Target, a DUF2642 domain-containing protein from a Syntrophomonadaceae bacterium: MASGLGIGCRRNFQQLLCSLLNFRVKVLTEGDKEWIRGILTDVNCDFITISGCDICYVPICEIVAICRDFSCAD

Starting design, a 92-residue minibinder: SEEKEAKKEIKKIGERLRKKGYKEAAKEIEDLFIRLYELMKNPEIPLFAEYLVRKIKDPERIIHIVEILVEEVEKNPDREISLRAPENFLEN

Folding the sequences together gives this model.
């Protein structure tokens, strides 16, 4: 039985990213001081693609947090 | 308890920062991670804290990141946020 909320994040971050494909997300990186927002359109071994106002290619190693972006007005 | 253990681990991380000479930042970082833990009740918060402290050399950037996350959880307490952890990834 799964032990809790955080176990999936620890075991396989790549699988988590793939589960978010085609959803609107926001990503926080180690170097950027703002959320990167947009639709998660691609996940490969080295980076993800976030399509918002711009298309951003974010190296997976720089990602510190990711969540679904439900904000309509933010 | 899990809460006591999580806060103990966060304080250990703060002590390491103090030994590196970041006394003022260490207190703020401890308080922020404790606040984040209290908001999320996620036992993995100490692992996330360890990840950030290992990866990010500038304590001001660590503070900024955690402040953003605290704000997000305060606004959206039911939001599921996925956080990085040490040794669950192949960075290099």
């Amino acid at each position: 039985m799964a032990s809790g909320l955080g176990i999936g994040c620890r075991r396989n971050f790549q699988q988590l990213l793939c589960s978010l494909l085609n959803f609107r997300v926001k990503v926080l990186t180690e170097g950027d001081k703002e959320w990167i927002r947009g639709i998660l359109t691609d996940v490969n071994c080295d980076f993800i693609t976030i399509s918002g106002c711009d298309i951003c290619y974010v190296p997976i190693c720089e990602i510190v947090a990711i969540c679904r972006d439900f904000s309509c007005a933010d | 308890s899990e809460e006591k253990e999580a806060k103990k681990e966060i304080k250990k991380i703060g002590e390491r920062l103090r030994k590196k000479g970041y006394k003022e930042a260490a207190k703020e970082i401890e308080d922020l991670f404790i606040r984040l833990y209290e908001l999320m009740k996620n036992p993995e918060i100490p692992l996330f804290a360890e990840y950030l402290v290992r990866k990010i050399k500038d304590p001001e950037r660590i503070i900024h990141i955690v402040e953003i996350l605290v704000e997000e959880v305060e606004k959206n307490p039911d939001r599921e946020i996925s956080l990085r952890a040490p040794e669950n990834f192949l960075e290099n």

The site on the target comprised strand residues K26, L28, T29 and V64 to R68; helix residues F13, L16, L20, I60 and C61; and loop residues E30 to K33, W35, I63 and F70. The binder met it with its third and fourth helices and the loop after them.

All structures and outcomes here were computed, and none was measured. Each mutant was built on the best design so far, and its substitutions were carried forward only if it improved on that design.

## Mutant 1

With N42→L and K55→A, the mutant was predicted to bind far more weakly than the starting design. Binder K55, in the third helix, had lain against target E30 and hydrogen-bonded to the backbone of target C61. Alanine only grazed E30, and binder R79 lost contact with target C67. Loop residue L42 newly touched target L5. Removing the lysine was the likelier cause, though it was not tested alone.

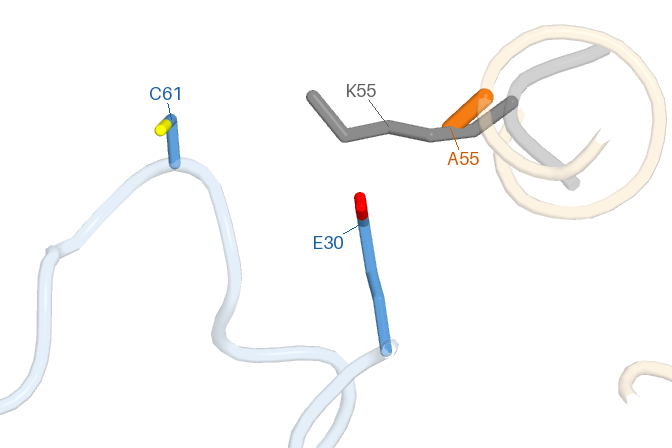
Binder K55→A near target E30 and C61, with the old side chain gray, the new one orange and target residues blue. Each close-up shows one of several predicted models, with close polar atoms joined by dashes; the text counts only contacts that most of the models share.

## Mutant 2

F48→V and L69→M were expected to lower affinity sharply. Binder F48, in the third helix, had covered target V64, while L69, in the fourth, had rested on target L28 and W35. The mutant could not be placed reliably, so its contacts offered no explanation.

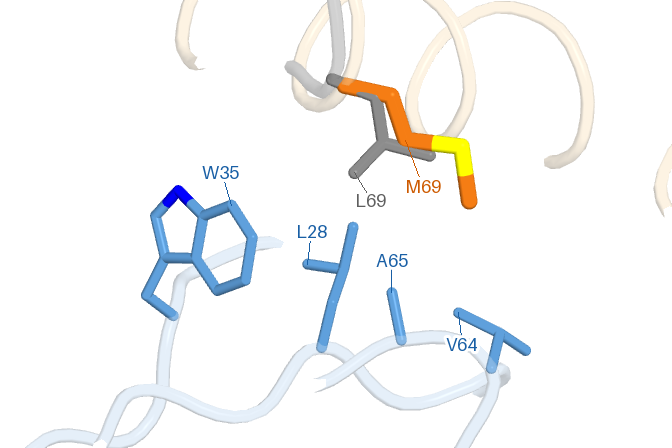
Binder L69→M, overlaid on the earlier design's pose, near target L28, W35, V64 and A65.

## Mutant 3

Carrying R61→L and L83→V, the binder fell far short of the best design so far in predicted binding. Binder R61, in the fourth helix, had only skimmed target E30, G31 and K33, and loop residue L83 had skimmed target V64 and A65. No dependable pose emerged. Leucine may have suited that polar target loop poorly, but such light contacts did not explain so large a loss.

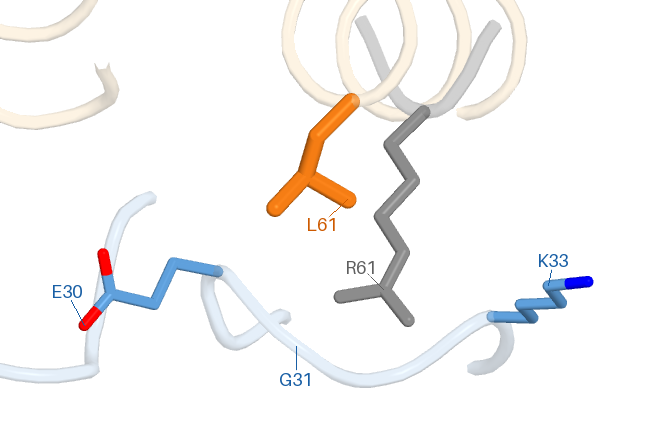
Binder R61→L near target E30, G31 and K33.

## Mutant 4

The E44→Y and L47→E mutant was modelled as neither a stronger nor a weaker binder. In the third helix, E47 turned a faint contact with target R10 into a salt bridge, while position 44 still had no lasting contact. The pose shifted: binder Y51 bonded to the backbone of target C61, and binder R79 left target K26 and C67. These changes brought no net gain.

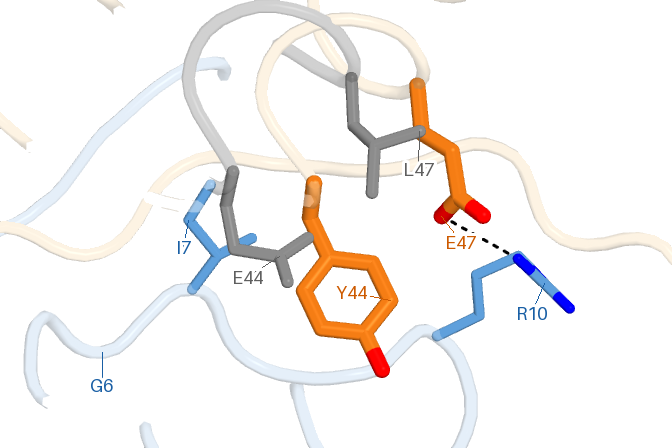
Binder E44→Y and L47→E near target G6, I7 and R10.

## Mutant 5

The R61→K and L83→I mutant looked like a much worse binder in the prediction. Binder K61 brushed only target E30, and I83 stayed at the edge of target V64 and A65. Binder S82 gained contact with target I66, while R79 lost target C67. Both substitutions were conservative, and these small changes left the size of the drop unexplained.

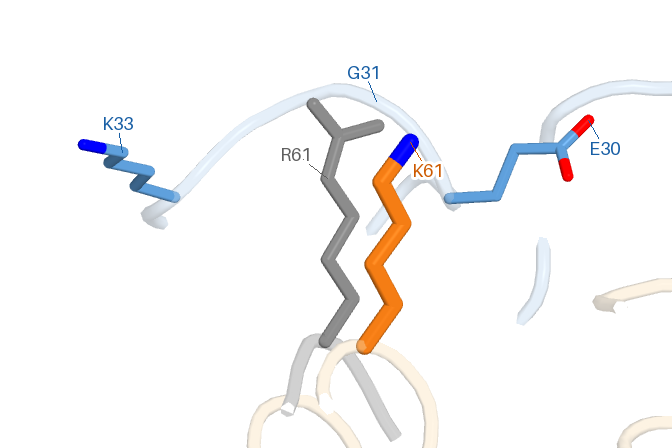
Binder R61→K near target E30, G31 and K33.

## Mutant 6

Next came I65→V and I68→A, which badly hurt predicted binding. In the fourth helix, V65 settled against target E30, which isoleucine had only grazed. A68 touched target L28 and K33 but gave up W35, and binder H64 lost its hydrogen bond to the backbone of target K33. Alanine was probably too small to cover the tryptophan.

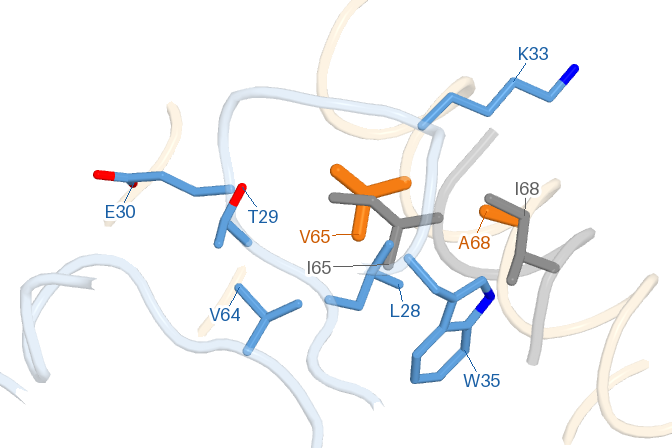
Binder I65→V and I68→A near target L28, T29, E30, K33, W35 and V64.

## Mutant 7

With I68→A and R84→K, the mutant was predicted to bind more weakly. Again A68 lost target W35, and binder H64 lost its bond to target K33. In the binder's loop, K84 preserved arginine's contacts with target F13, I60 and V64 but let go of I63. Either substitution could have contributed, although the repeated losses around A68 cast suspicion on it.

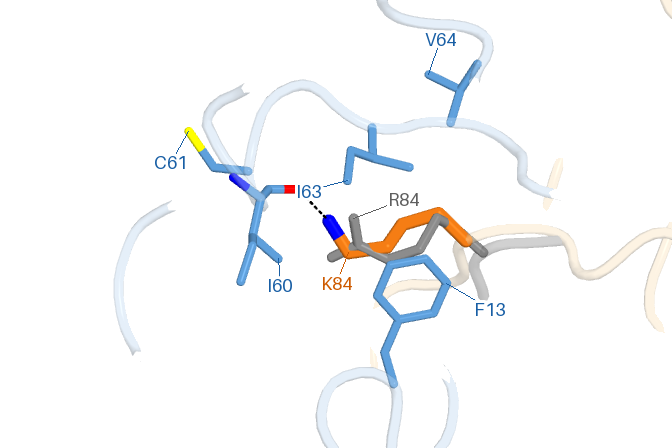
Binder R84→K near target F13, I60, C61, I63 and V64.

## Mutant 8

R79→L and I81→V were expected to raise affinity, and both were carried forward. Binder R79, in the loop, had touched target C67 and F70 while holding its positive charge near target K26. Leucine retained the nonpolar contacts without that repulsion, a plausible source of the gain. V81 touched target C67 as isoleucine had. Neither substitution was tested alone.

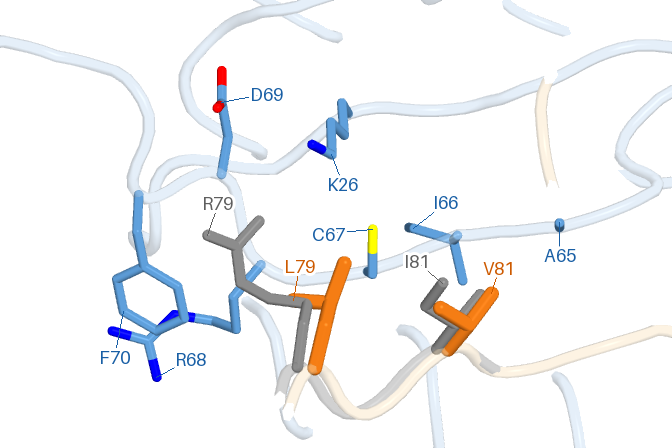
Binder R79→L and I81→V near target K26 and A65 to F70.

## Mutant 9

With F48→L and K55→E included, predicted binding trailed the best design so far, now mutant 8, by a wide margin. L48 still covered target V64. Binder K55 had formed a salt bridge with target E30, whereas glutamate set like charges together and lost the bond to target C61. Binder R61 also lost backbone bonds to target T29 and D32. New contacts from binder Y51 to target E30 and from R84 to target C61 did not compensate, and charge repulsion was a likely factor.

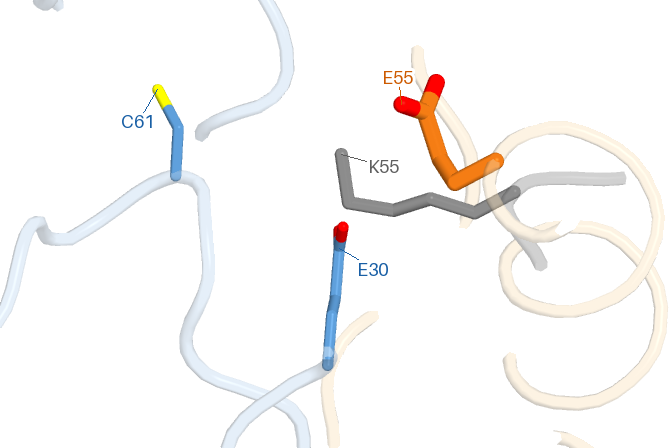
Binder K55→E near target E30 and C61.

## Mutant 10

The Y51→R and S82→Y mutant was modelled as about equal in affinity. In the third helix, R51 kept the backbone bond to target C61 and added a salt bridge with target E30. In the loop, Y82 extended serine's contact with target L16 to L20 and I66. However, binder R84 traded its bond to target I63 and contact with V64 for interactions with C61, so gains and losses may have cancelled.

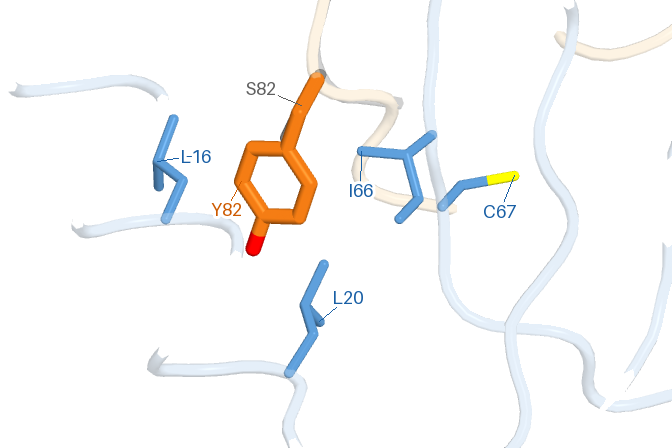
Binder S82→Y near target L16, L20, I66 and C67.

## Mutant 11

The R61→M and E72→M mutant looked far weaker in predicted binding. In the best design so far, binder R61 hydrogen-bonded to the backbone of target T29, E30 and D32. E72, also in the fourth helix, lay against target W35 and formed a salt bridge with target K26. Methionine could supply neither polar interaction, which may be why no reliable pose was found.

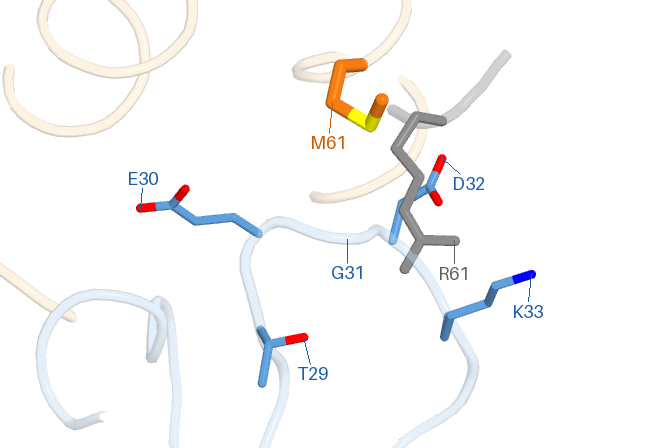
Binder R61→M near target T29, E30, G31, D32 and K33.

## Mutant 12

Next came Y51→R and R84→T, which hurt predicted binding. The pose shifted, and this time binder R51 made no lasting target contact. T84 still touched target F13, I63 and V64 and kept its main-chain bond to V64. It lost the bonds to the backbone of target I60 and I63, presumably because threonine was too short.

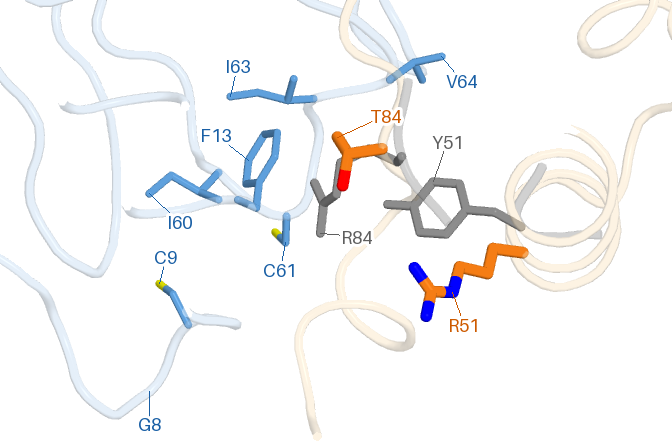
Binder R84→T and Y51→R near target G8, C9, F13, I60, C61, I63 and V64.

## Mutant 13

With L83→I and R84→I, the mutant was predicted to bind far more weakly. Binder I83 remained peripheral. I84 held only target V64, losing F13 and the backbone bonds to I60 and I63, which its nonpolar side chain could not form. Binder R61 also lost its bonds to target T29 and D32. Since L83→I had appeared in mutant 5 too, position 84 could not take all the blame.

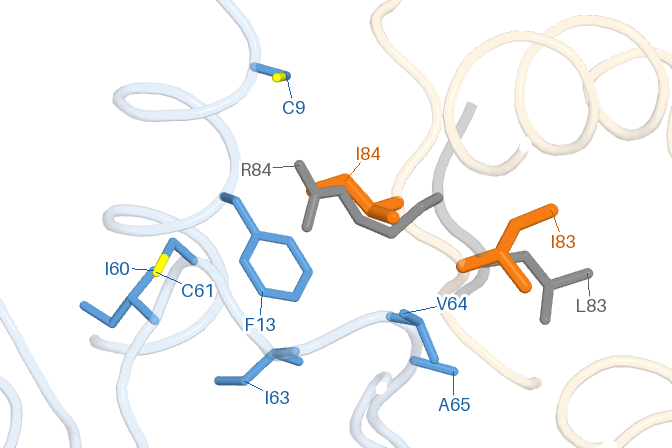
Binder R84→I and L83→I near target C9, F13, I60, C61, I63, V64 and A65.

## Mutant 14

V81→S and R84→F were expected to lower affinity steeply. The mutant's placement was too uncertain to read contacts from. Serine offered less nonpolar surface for target C67, and phenylalanine had no side-chain donor for the backbone of target I60 and I63, so either could have mattered.

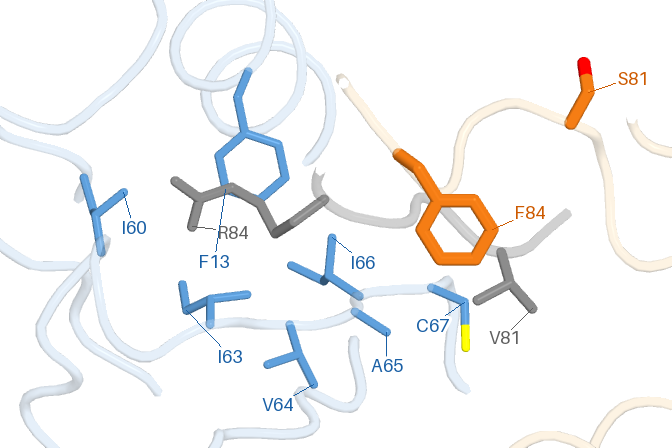
Binder R84→F and V81→S, overlaid on the earlier design's pose, near target F13, I60 and I63 to C67.

## Mutant 15

Carrying R61→Q and L90→V, the binder underperformed the best design so far in predicted binding. Q61 kept the backbone bond to target E30 but lost T29, G31 and D32. Position 90, in the fifth helix, had no persistent target contact either way. This suggested that arginine's reach and spread of hydrogen-bond donors suited the target loop better.

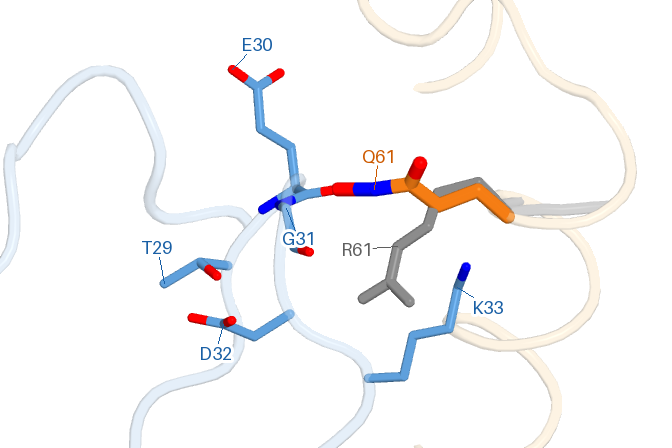
Binder R61→Q near target T29, E30, G31, D32 and K33.

## Mutant 16

The K55→L and E87→R mutant was modelled as much the weaker binder. L55 still lay against target E30 but formed neither the salt bridge nor the backbone bond to target C61. R87, in the fifth helix, merely brushed target I60. As with alanine and glutamate at position 55, losing lysine's charged tip was the likely cost.

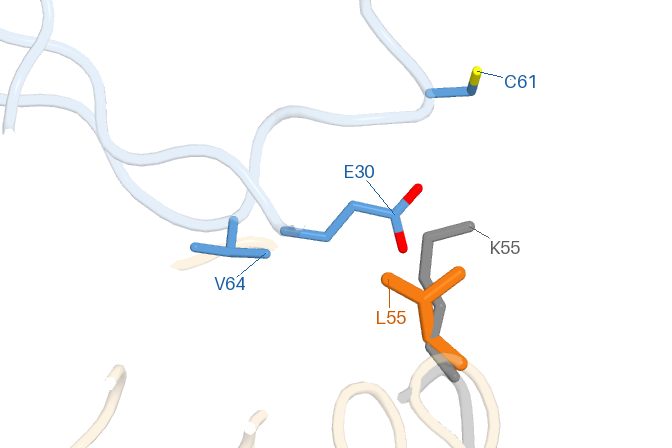
Binder K55→L near target E30, C61 and V64.

## Mutant 17

The R84→K and L90→S mutant looked neither better nor worse in predicted binding. K84 retained the backbone bonds to target I60, I63 and V64 and contact with F13, though it no longer rested against I63. S90 made no lasting contact. A long, positive side chain seemed sufficient at position 84, pointing further toward I68→A as the problem in mutant 7.

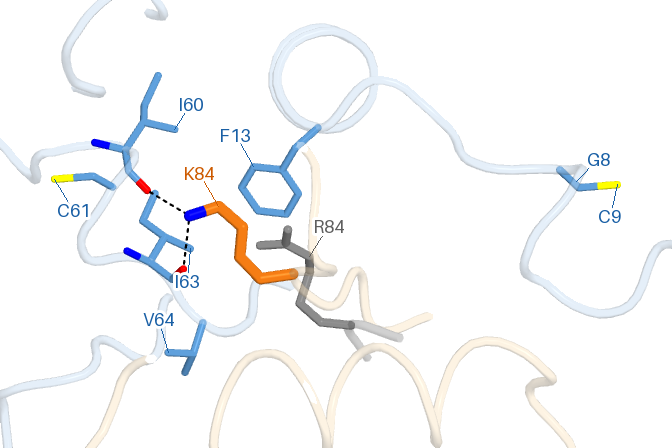
Binder R84→K near target G8, C9, F13, I60, C61, I63 and V64.

## Mutant 18

Next came L69→I and S82→Y, which helped predicted binding and were both kept. Binder I69 stayed on target L28 and exchanged W35 for A65. Y82 spread across target L16, L20 and I66 while preserving the main-chain bond to I66. The ring plausibly suited this hydrophobic patch, but it had brought no net gain alongside Y51→R, so neither substitution earned sole credit.

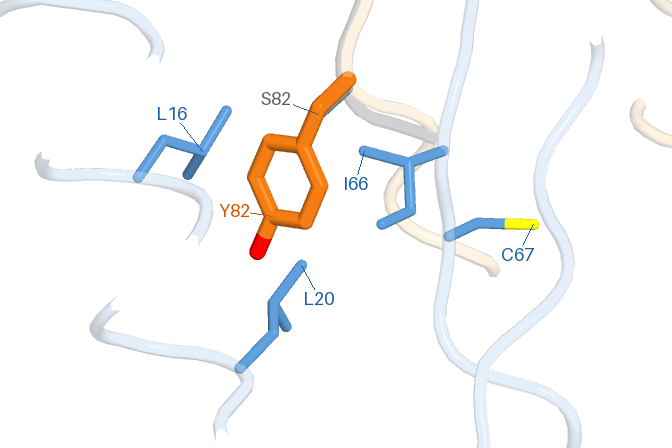
Binder S82→Y near target L16, L20, I66 and C67.

## The resulting design

Mutant 18 was the best overall. It differed from the start by L69→I, R79→L, I81→V and S82→Y, had a confidently modelled interface, and was predicted to bind more tightly.

Final sequence: SEEKEAKKEIKKIGERLRKKGYKEAAKEIEDLFIRLYELMKNPEIPLFAEYLVRKIKDPERIIHIVEIIVEEVEKNPDLEVYLRAPENFLEN

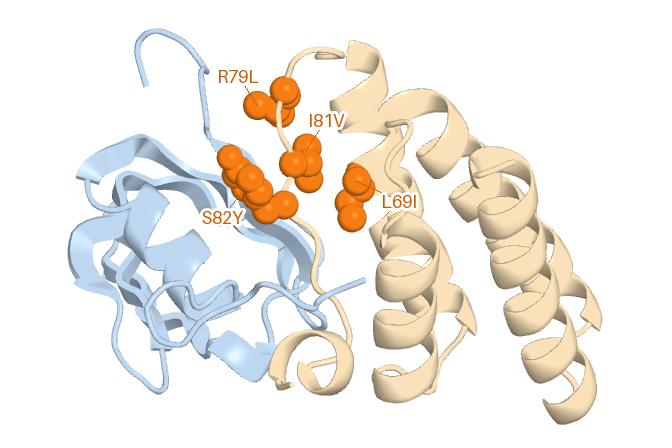
The whole final complex, with the target pale blue, the binder pale orange and side chains that differ from the start as orange spheres.

## What the target wanted

The predictions favored polar anchors around a hydrophobic center, though paired substitutions left each position's role an inference. The anchors were lysine at binder position 55 for target E30 and C61, arginine at 61 for the backbone of the target's E30 loop, and arginine or lysine at 84 for the backbone of target I60 and I63. Binder E72 complemented target K26, and the main chain at binder positions 82 and 84 paired with target I66 and V64.

The favored nonpolar cover came from binder F48 and L52 on target V64, I68 on target L28 and W35, and I69 on target L28 and A65. In the loop, binder L79 and V81 covered target C67, and Y82 covered target L16, L20 and I66.

The predictions argued against short or nonpolar replacements at binder positions 55, 61 and 84, against alanine at 68, and against like charges facing target E30 or K26. Even conservative changes at binder positions 48 and 83 appeared only in much poorer mutants, and extra salt bridges from positions 47 and 51 came with no net predicted gain.